# Nanobody substitutions against a clostridial ascorbate-specific PTS system EIIA component

The nanobody covers a largely nonpolar surface of the ascorbate-specific PTS system EIIA component from Clostridia, where helices and loops surround a few strand residues. All structures and binding outcomes described here are computed, not measured.

Target sequence: MDKILNESHIRIKEKAADWEEAVRKAGAVLVEEGSIRPAYVEKMIQSVKELGPYIVIMPGFALAHAAPCEDVVKSDMALITLDTPVEFGSPNDPVSVLLCLGCTDSTSHLDTLSRVAETLLVEERIDMIAKADSVEEVVRIMAGKEMPA

Starting nanobody sequence: EVQLLESGGGLVQPGGSLRLSCAASGRNFLFSAFGWFRQAPGKGREFVATIPWMSSFSYYGDSVKGRFTISRDNSKNTAYLQMNSLRAEDTAVYYCAAANLLSGGFRDEESYDYWGQGTQVTVSS

Backbone model:
């Protein structure tokens, strides 16, 4: 399986009034898949409240996650794009793309995260994902293919 | 094989400055955090600073806030600790650490997966 991210784990042009709702919507994808429990979503939000917006790791992009724990049933990830960007209070604001990550431990996901990092290293890809009009387009961008204008 | 290699330690006078480096190798560190801890003679290991990834955010121990600055150069997989206004109580072995993915608990040694061998910093007249 060469796909980094399944099409069923992608939602585009989601609506969120603020960063907390955005994180909840990203987490909901994994809750619906059975990969994380709702309590894990609350842990992600609480971590941002305690530590500040450390999860906004590149311009326009947040990696929504918390420490591995029993509320992660299966290592998994989901991606959402936002119809209207949200502010976390980070120098990298505003955020239009969130990747939600659930990990069962600190090591089992390293190869997948390395591939995600290589894909998102170039800032233009985050912008392209944010503007995508279909889930299929997001999948193509994540696979490293250019999209016609 | 992951390796963290510290450098830049040495002897310095009170009020002086040093810059420590931590060169990381053996995997991709883009989503990894780098941290610095220190251990003075006869004491436990103390949290100094952490920088979660390519983020501009950094976190500091209370005793060093305002005097020390952590930074990183992701193109070189290297973290830095700029230490200014050094005091005798900053004398310690400084250890670089890295975490595969850091969320809460960044002050805790147990949150870090890899450790360097340490570099000595001595602040003395």

Numbering is sequential along each chain, and residues belong to the nanobody unless labeled as the target's. Each variant is compared with its parent, the best design so far, which is replaced only when a variant ranks better.

## S103->G

S103 in CDR3 rests against target A66 and A67 and hydrogen-bonds to the latter's backbone. Glycine ranks about the same and is not kept. G103 only grazes target S47, L51 and Y54, and M54 loses its packing on target M58. The serine's contacts appear dispensable here.

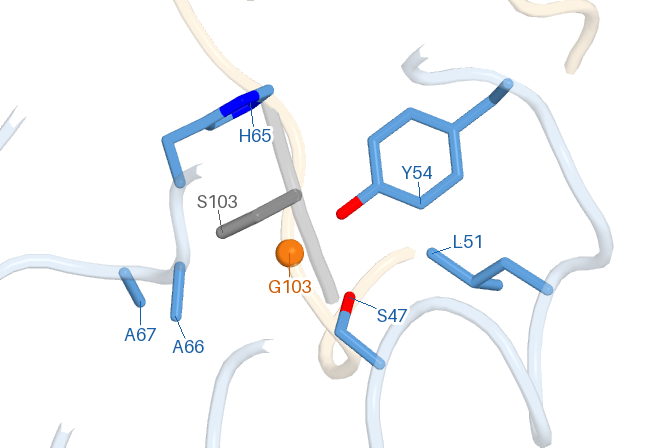
S103->G near target H65, A66 and A67, with the old side chain gray, the new residue orange and target residues blue. These views use one predicted model apiece and draw its polar contacts as dashes; a bond that most other predictions lack is treated as absent in the text.

## N100->I and F106->L

In CDR3, N100 contacts target L110, and F106 lies against target L51. The pair is disfavored by the calculation. No reliable binding pose emerges, so contacts cannot show which substitution is responsible.

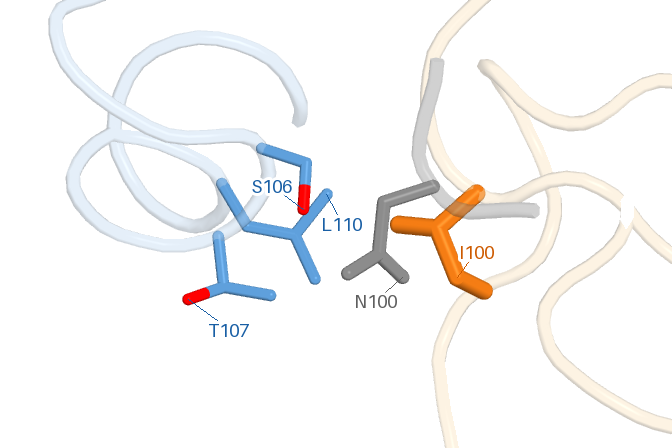
N100->I beside target S106, T107 and L110.

## L102->F

L102 in CDR3 hydrogen-bonds through its backbone to target H65. Phenylalanine ranks better and is carried forward. F102 keeps that bond and adds packing against target Y54, although M54 loses its contact with target M58. The larger ring probably reaches aromatic surface that leucine leaves uncovered.

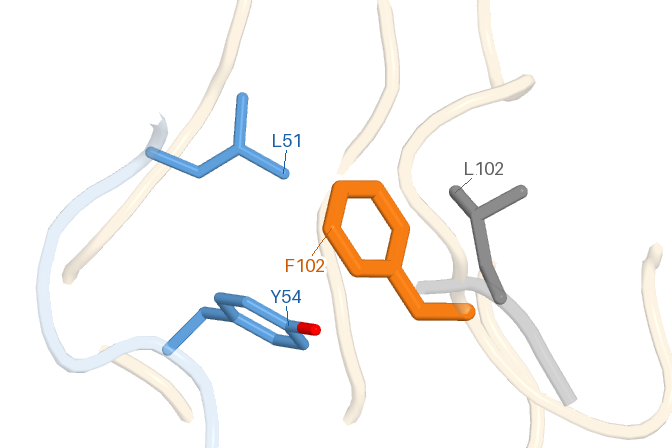
L102->F with target L51 and Y54.

## F31->L and F106->G

F31 in CDR1 sits in a hydrophobic patch formed by target I57, L63, L113, V116 and A117, while F106 covers target L51. The variant ranks far worse and cannot be placed reliably on the target. Loss of nonpolar bulk at either site could account for this.

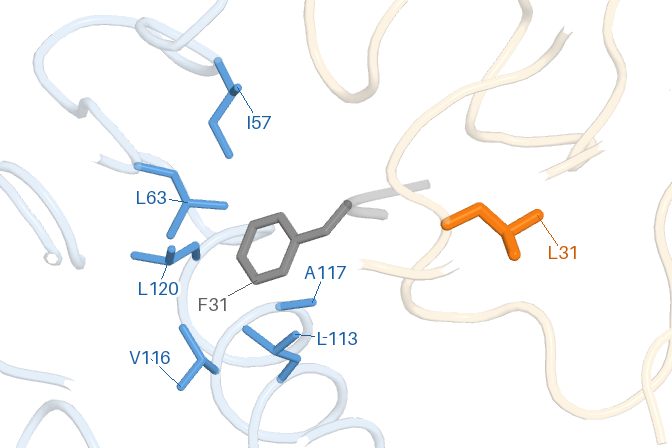
F31->L laid onto the parent's pose, among target I57, L63, L113, V116 and A117.

## F31->A, Y59->F, D113->K and Y114->Q

F31 occupies the hydrophobic patch, and Y59 in CDR2 hydrogen-bonds to the backbone of target L51. In CDR3, D113 hydrogen-bonds to target S106 and Y114 brushes target L110. The calculation strongly disfavors this set, and the pose is uncertain. Removal of the F31 ring and the Y59 hydroxyl are plausible causes, though neither is isolated.

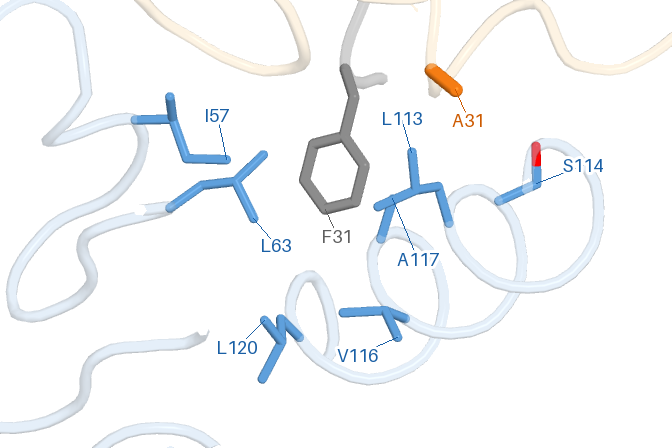
F31->A facing target L63, L113, V116 and A117.

## F106->I and D113->F

The parent uses F106 to contact target L51 and D113 to hydrogen-bond to target S106. Replacing both ranks far worse and leaves no dependable pose. The cost may come from the lost ring, the lost hydrogen bond or both.

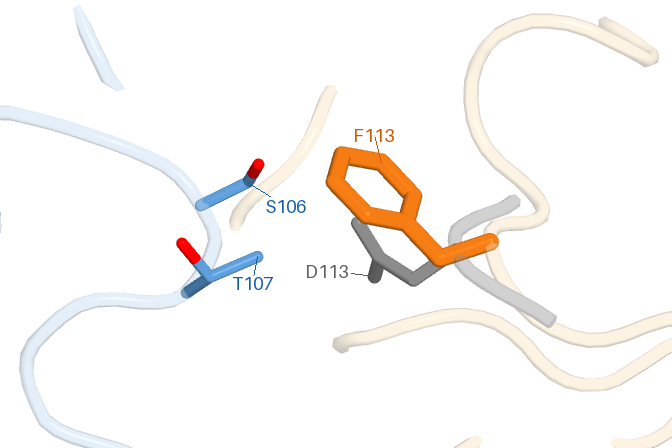
D113->F next to target S106 and T107.

## G104->P and G105->D

In CDR3, G104 lightly touches target L51, and G105 has no consistent partner. This pair is favored, and the variant becomes the parent. P104 nestles against target S47, A66 and A67. D105 grazes target A67, against which S103 no longer packs. Proline may fill space while stiffening a flexible loop, but the gain belongs to the two substitutions together.

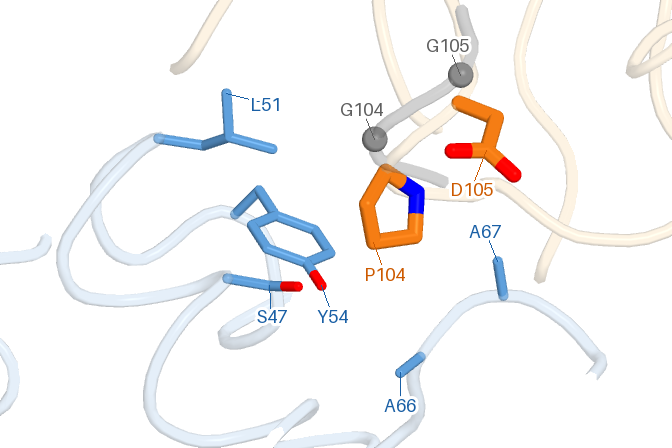
G104->P and G105->D with target S47, L51, Y54, A66 and A67.

## S103->F

S103 now makes only marginal contact with target A67. With phenylalanine here, the design ranks worse, even though the ring lies against target H65, A66, A67, P68 and S106. The added contacts do not explain the result, although the loop may accommodate such bulk poorly.

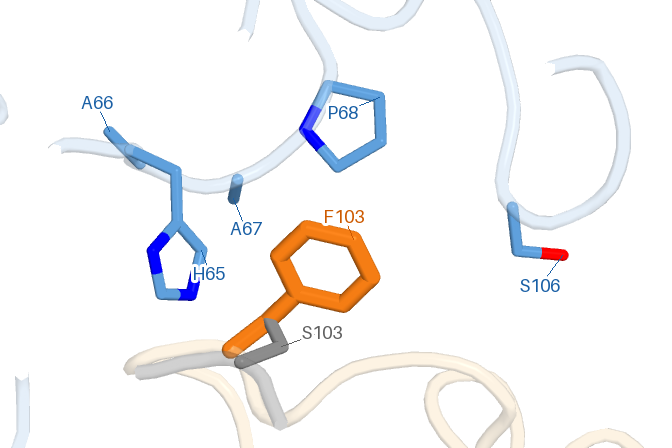
S103->F among target H65, A66, A67, P68 and S106.

## F106->I

F106 still rests on target L51. Isoleucine alone is strongly disfavored, and the calculation finds no convincing pose. Since both side chains are hydrophobic, the position seems to need the reach or flat shape of the ring, perhaps also to support CDR3.

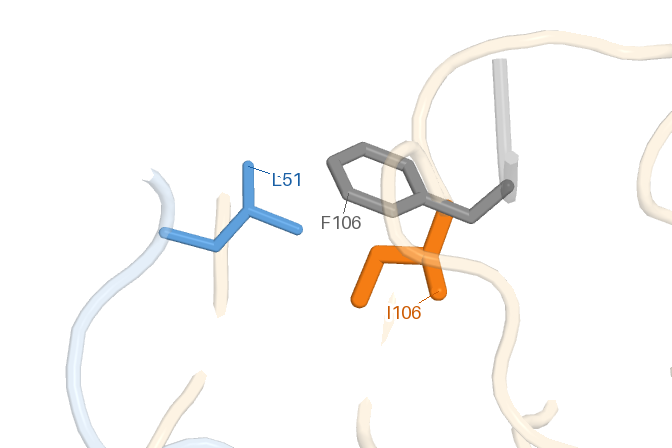
F106->I beside target L51.

## F57->T, S103->I, F106->L and Y114->I

F57 in CDR2 contacts target P53, and F106 contacts target L51. S103 and Y114 skim target A67 and L110, respectively. The combination ranks far worse, with its placement unresolved. Losing the F106 ring is a likely contributor, given the preceding variant.

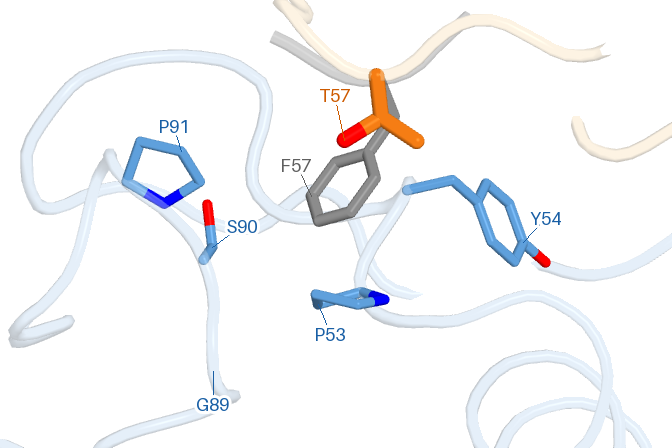
F57->T laid onto the parent's pose, near target P53, Y54 and P91.

## L30->I, M54->S, F57->L and N100->E

L30 in CDR1 lies against target M58, A117 and L121. In CDR2, M54 grazes target I57, M58 and N92, while F57 meets target P53. N100 contacts target L110 and hydrogen-bonds to the backbone of target S106. The calculation favors this variant, and all four substitutions pass into the parent.

I30 adds target L120 to its contacts, S54 settles against target I57, and L57 spans target G52, P53 and Y54. E100 stays on target L110 without the backbone bond. Elsewhere, F29 gains contact with target S114, and D113 loses its bond to target S106. A closer fit of CDR1 and CDR2 may outweigh the lost hydrogen bonds, but no single substitution can be credited.

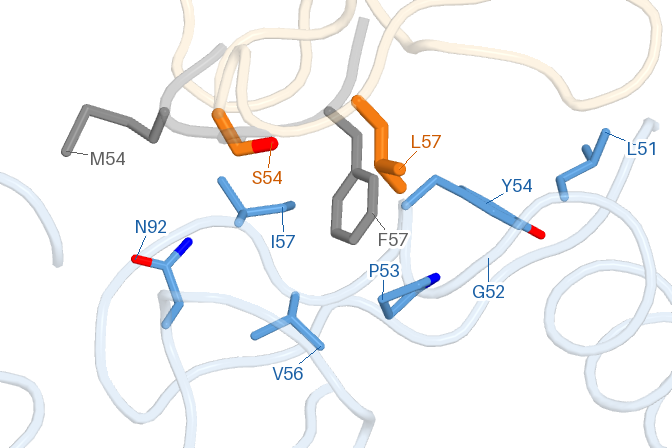
F57->L and M54->S along target G52, P53, Y54 and I57.

## S103->F

In the new parent, S103 lightly touches target A67 and P68. Phenylalanine is disfavored here too. Its ring reaches target H65, P68, S106 and H109, which again suggests that extra contact does not repay the cost of fitting a large residue here.

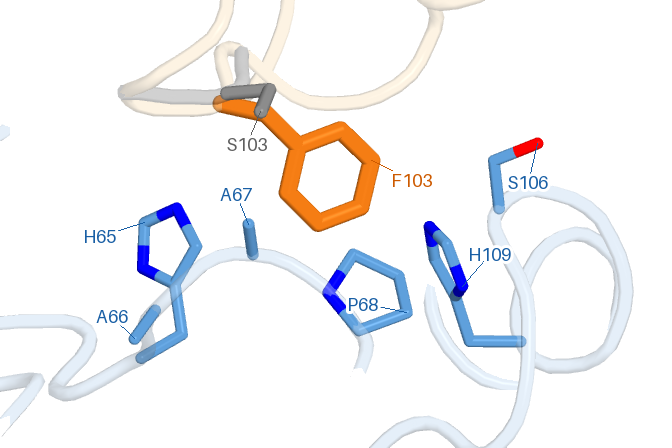
S103->F with target H65, P68, S106 and H109.

## R27->K, F29->K, Y59->D and P104->L

In CDR1, R27 forms a salt bridge with target E118, and F29 contacts target S114. Y59 lies against target L51 and bonds to its backbone, while P104 fits among target S47, L51, Y54, A66 and A67. This variant ranks far worse and has no trustworthy pose. Lost aromatic packing or a looser CDR3 could contribute, but with every CDR altered the cause remains open.

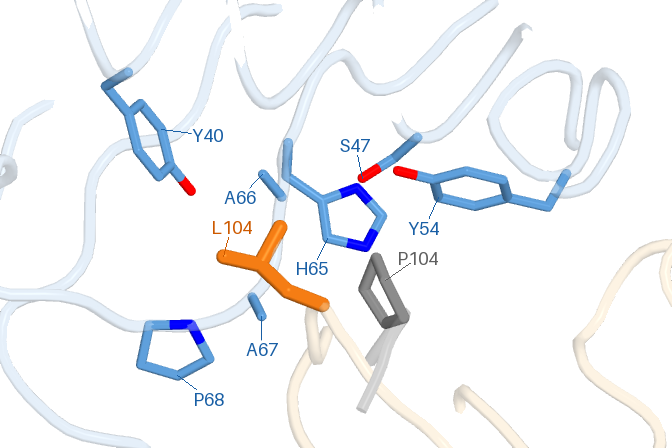
P104->L laid onto the parent's pose, near target S47, Y54, A66 and A67.

## S111->E

S111 in CDR3 has no steady contact with the target. Glutamate ranks worse. E111 just reaches target P68, while packing is lost between F29 and target S114 and between P104 and target L51. The longer, charged side chain may shift how the nanobody sits without gaining a charged partner.

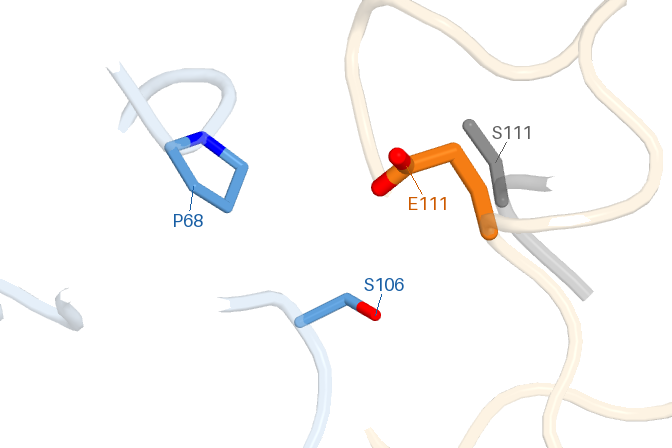
S111->E near target P68 and S106.

## R27->K, F31->K, E100->V and F106->V

R27 pairs with target E118, and F31 contacts target L63, L113, V116 and A117. E100 and F106 meet target L110 and L51, respectively. The set is strongly disfavored and yields no reliable complex. A charge in the hydrophobic patch and the missing F106 ring are both likely liabilities.

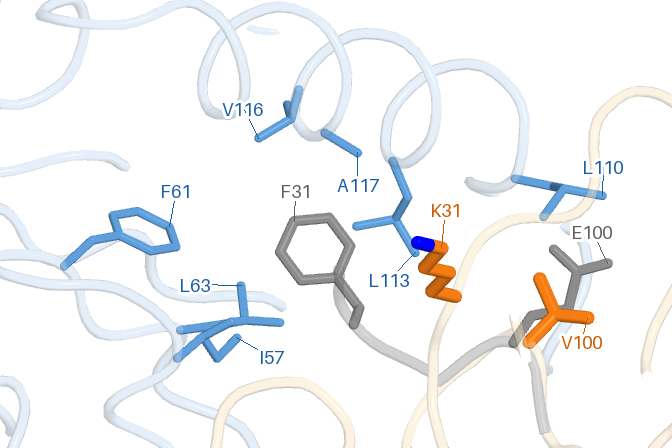
F31->K and E100->V laid onto the parent's pose, with target L63, L110, L113 and V116.

## F29->S and F31->A

F29 rests on target S114, beside the patch that holds F31. Shrinking both ranks far worse, and the binding pose becomes uncertain. CDR1 probably loses much of the nonpolar surface it presents to the target helix.

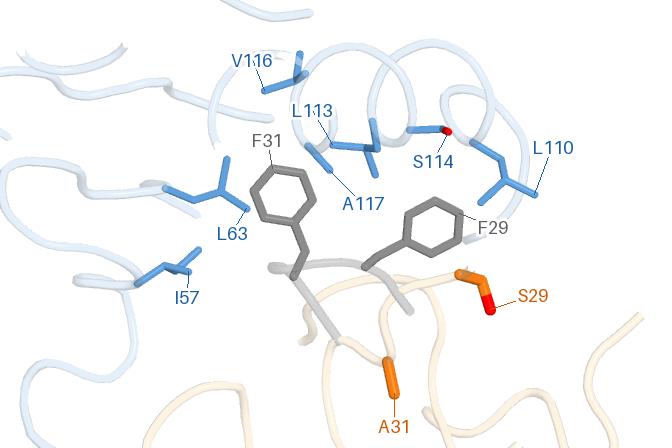
F31->A and F29->S laid onto the parent's pose, by target L113, S114, V116 and A117.

## F31->D, Y59->L, L101->I and D105->V

F31 fills the hydrophobic patch, and Y59 engages target L51. In CDR3, L101 contacts target H65 and target L101, while D105 lies against target A67. The calculation strongly disfavors the variant and cannot position it with confidence. Burying aspartate among nonpolar residues is expected to be costly, though the other substitutions may also matter.

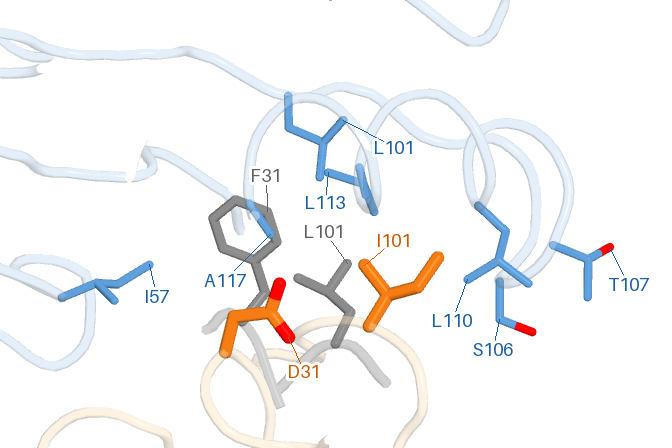
F31->D and L101->I laid onto the parent's pose, with target I57, L101, L110 and L113.

## L101->F

The nanobody's L101 sits against target H65 and target L101. Phenylalanine ranks far worse. F101 retains both contacts and adds target C103 and L113, while F29 loses target S114. These contacts do not readily explain so large a drop, but the ring may overfill a recess suited to leucine.

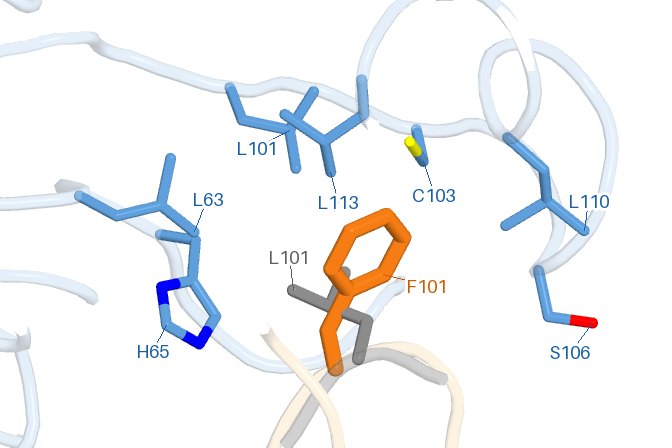
L101->F among target H65, L101, C103 and L113.

## The resulting design and the target's preferences

The best design carries L30->I, M54->S, F57->L, N100->E, L102->F, G104->P and G105->D. It ranks far better than the start, and its interface is predicted with confidence.

Final nanobody sequence: EVQLLESGGGLVQPGGSLRLSCAASGRNFIFSAFGWFRQAPGKGREFVATIPWSSSLSYYGDSVKGRFTISRDNSKNTAYLQMNSLRAEDTAVYYCAAAELFSPDFRDEESYDYWGQGTQVTVSS

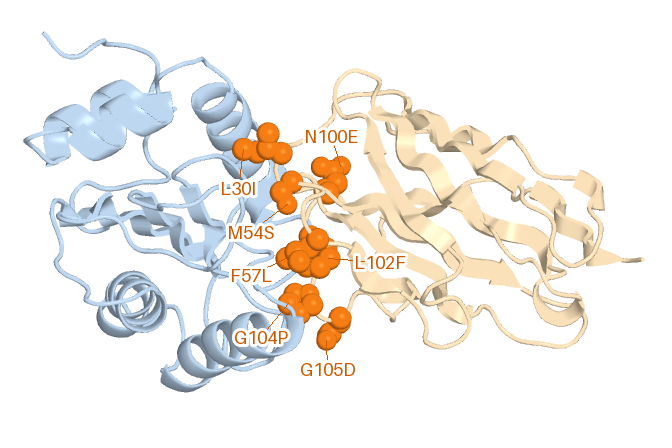
The final complex, with the target pale blue, the nanobody pale orange and side chains that differ from the start as orange spheres.

The predictions favor closely fitted nonpolar side chains across all three CDRs. Single substitutions give the clearest evidence, supporting aromatic rings at 102 against target Y54 and at 106 against target L51, and leucine over phenylalanine at 101. F31 appears to anchor CDR1 on target L63, L113, V116 and A117. Every variant replacing it ranks far worse, although none changes it alone.

Grouped substitutions support proline and aspartate at 104 and 105, as well as aliphatic residues at 30 and 57 alongside S54 and E100. The modelled polar contacts join R27 to target E118, Y59 to the backbone of target L51, and the F102 backbone to target H65. The predictions argue against smaller or charged residues at 31, loss of the ring at 106, glutamate at 111, and phenylalanine at 101 or 103, even where it touches more of the target.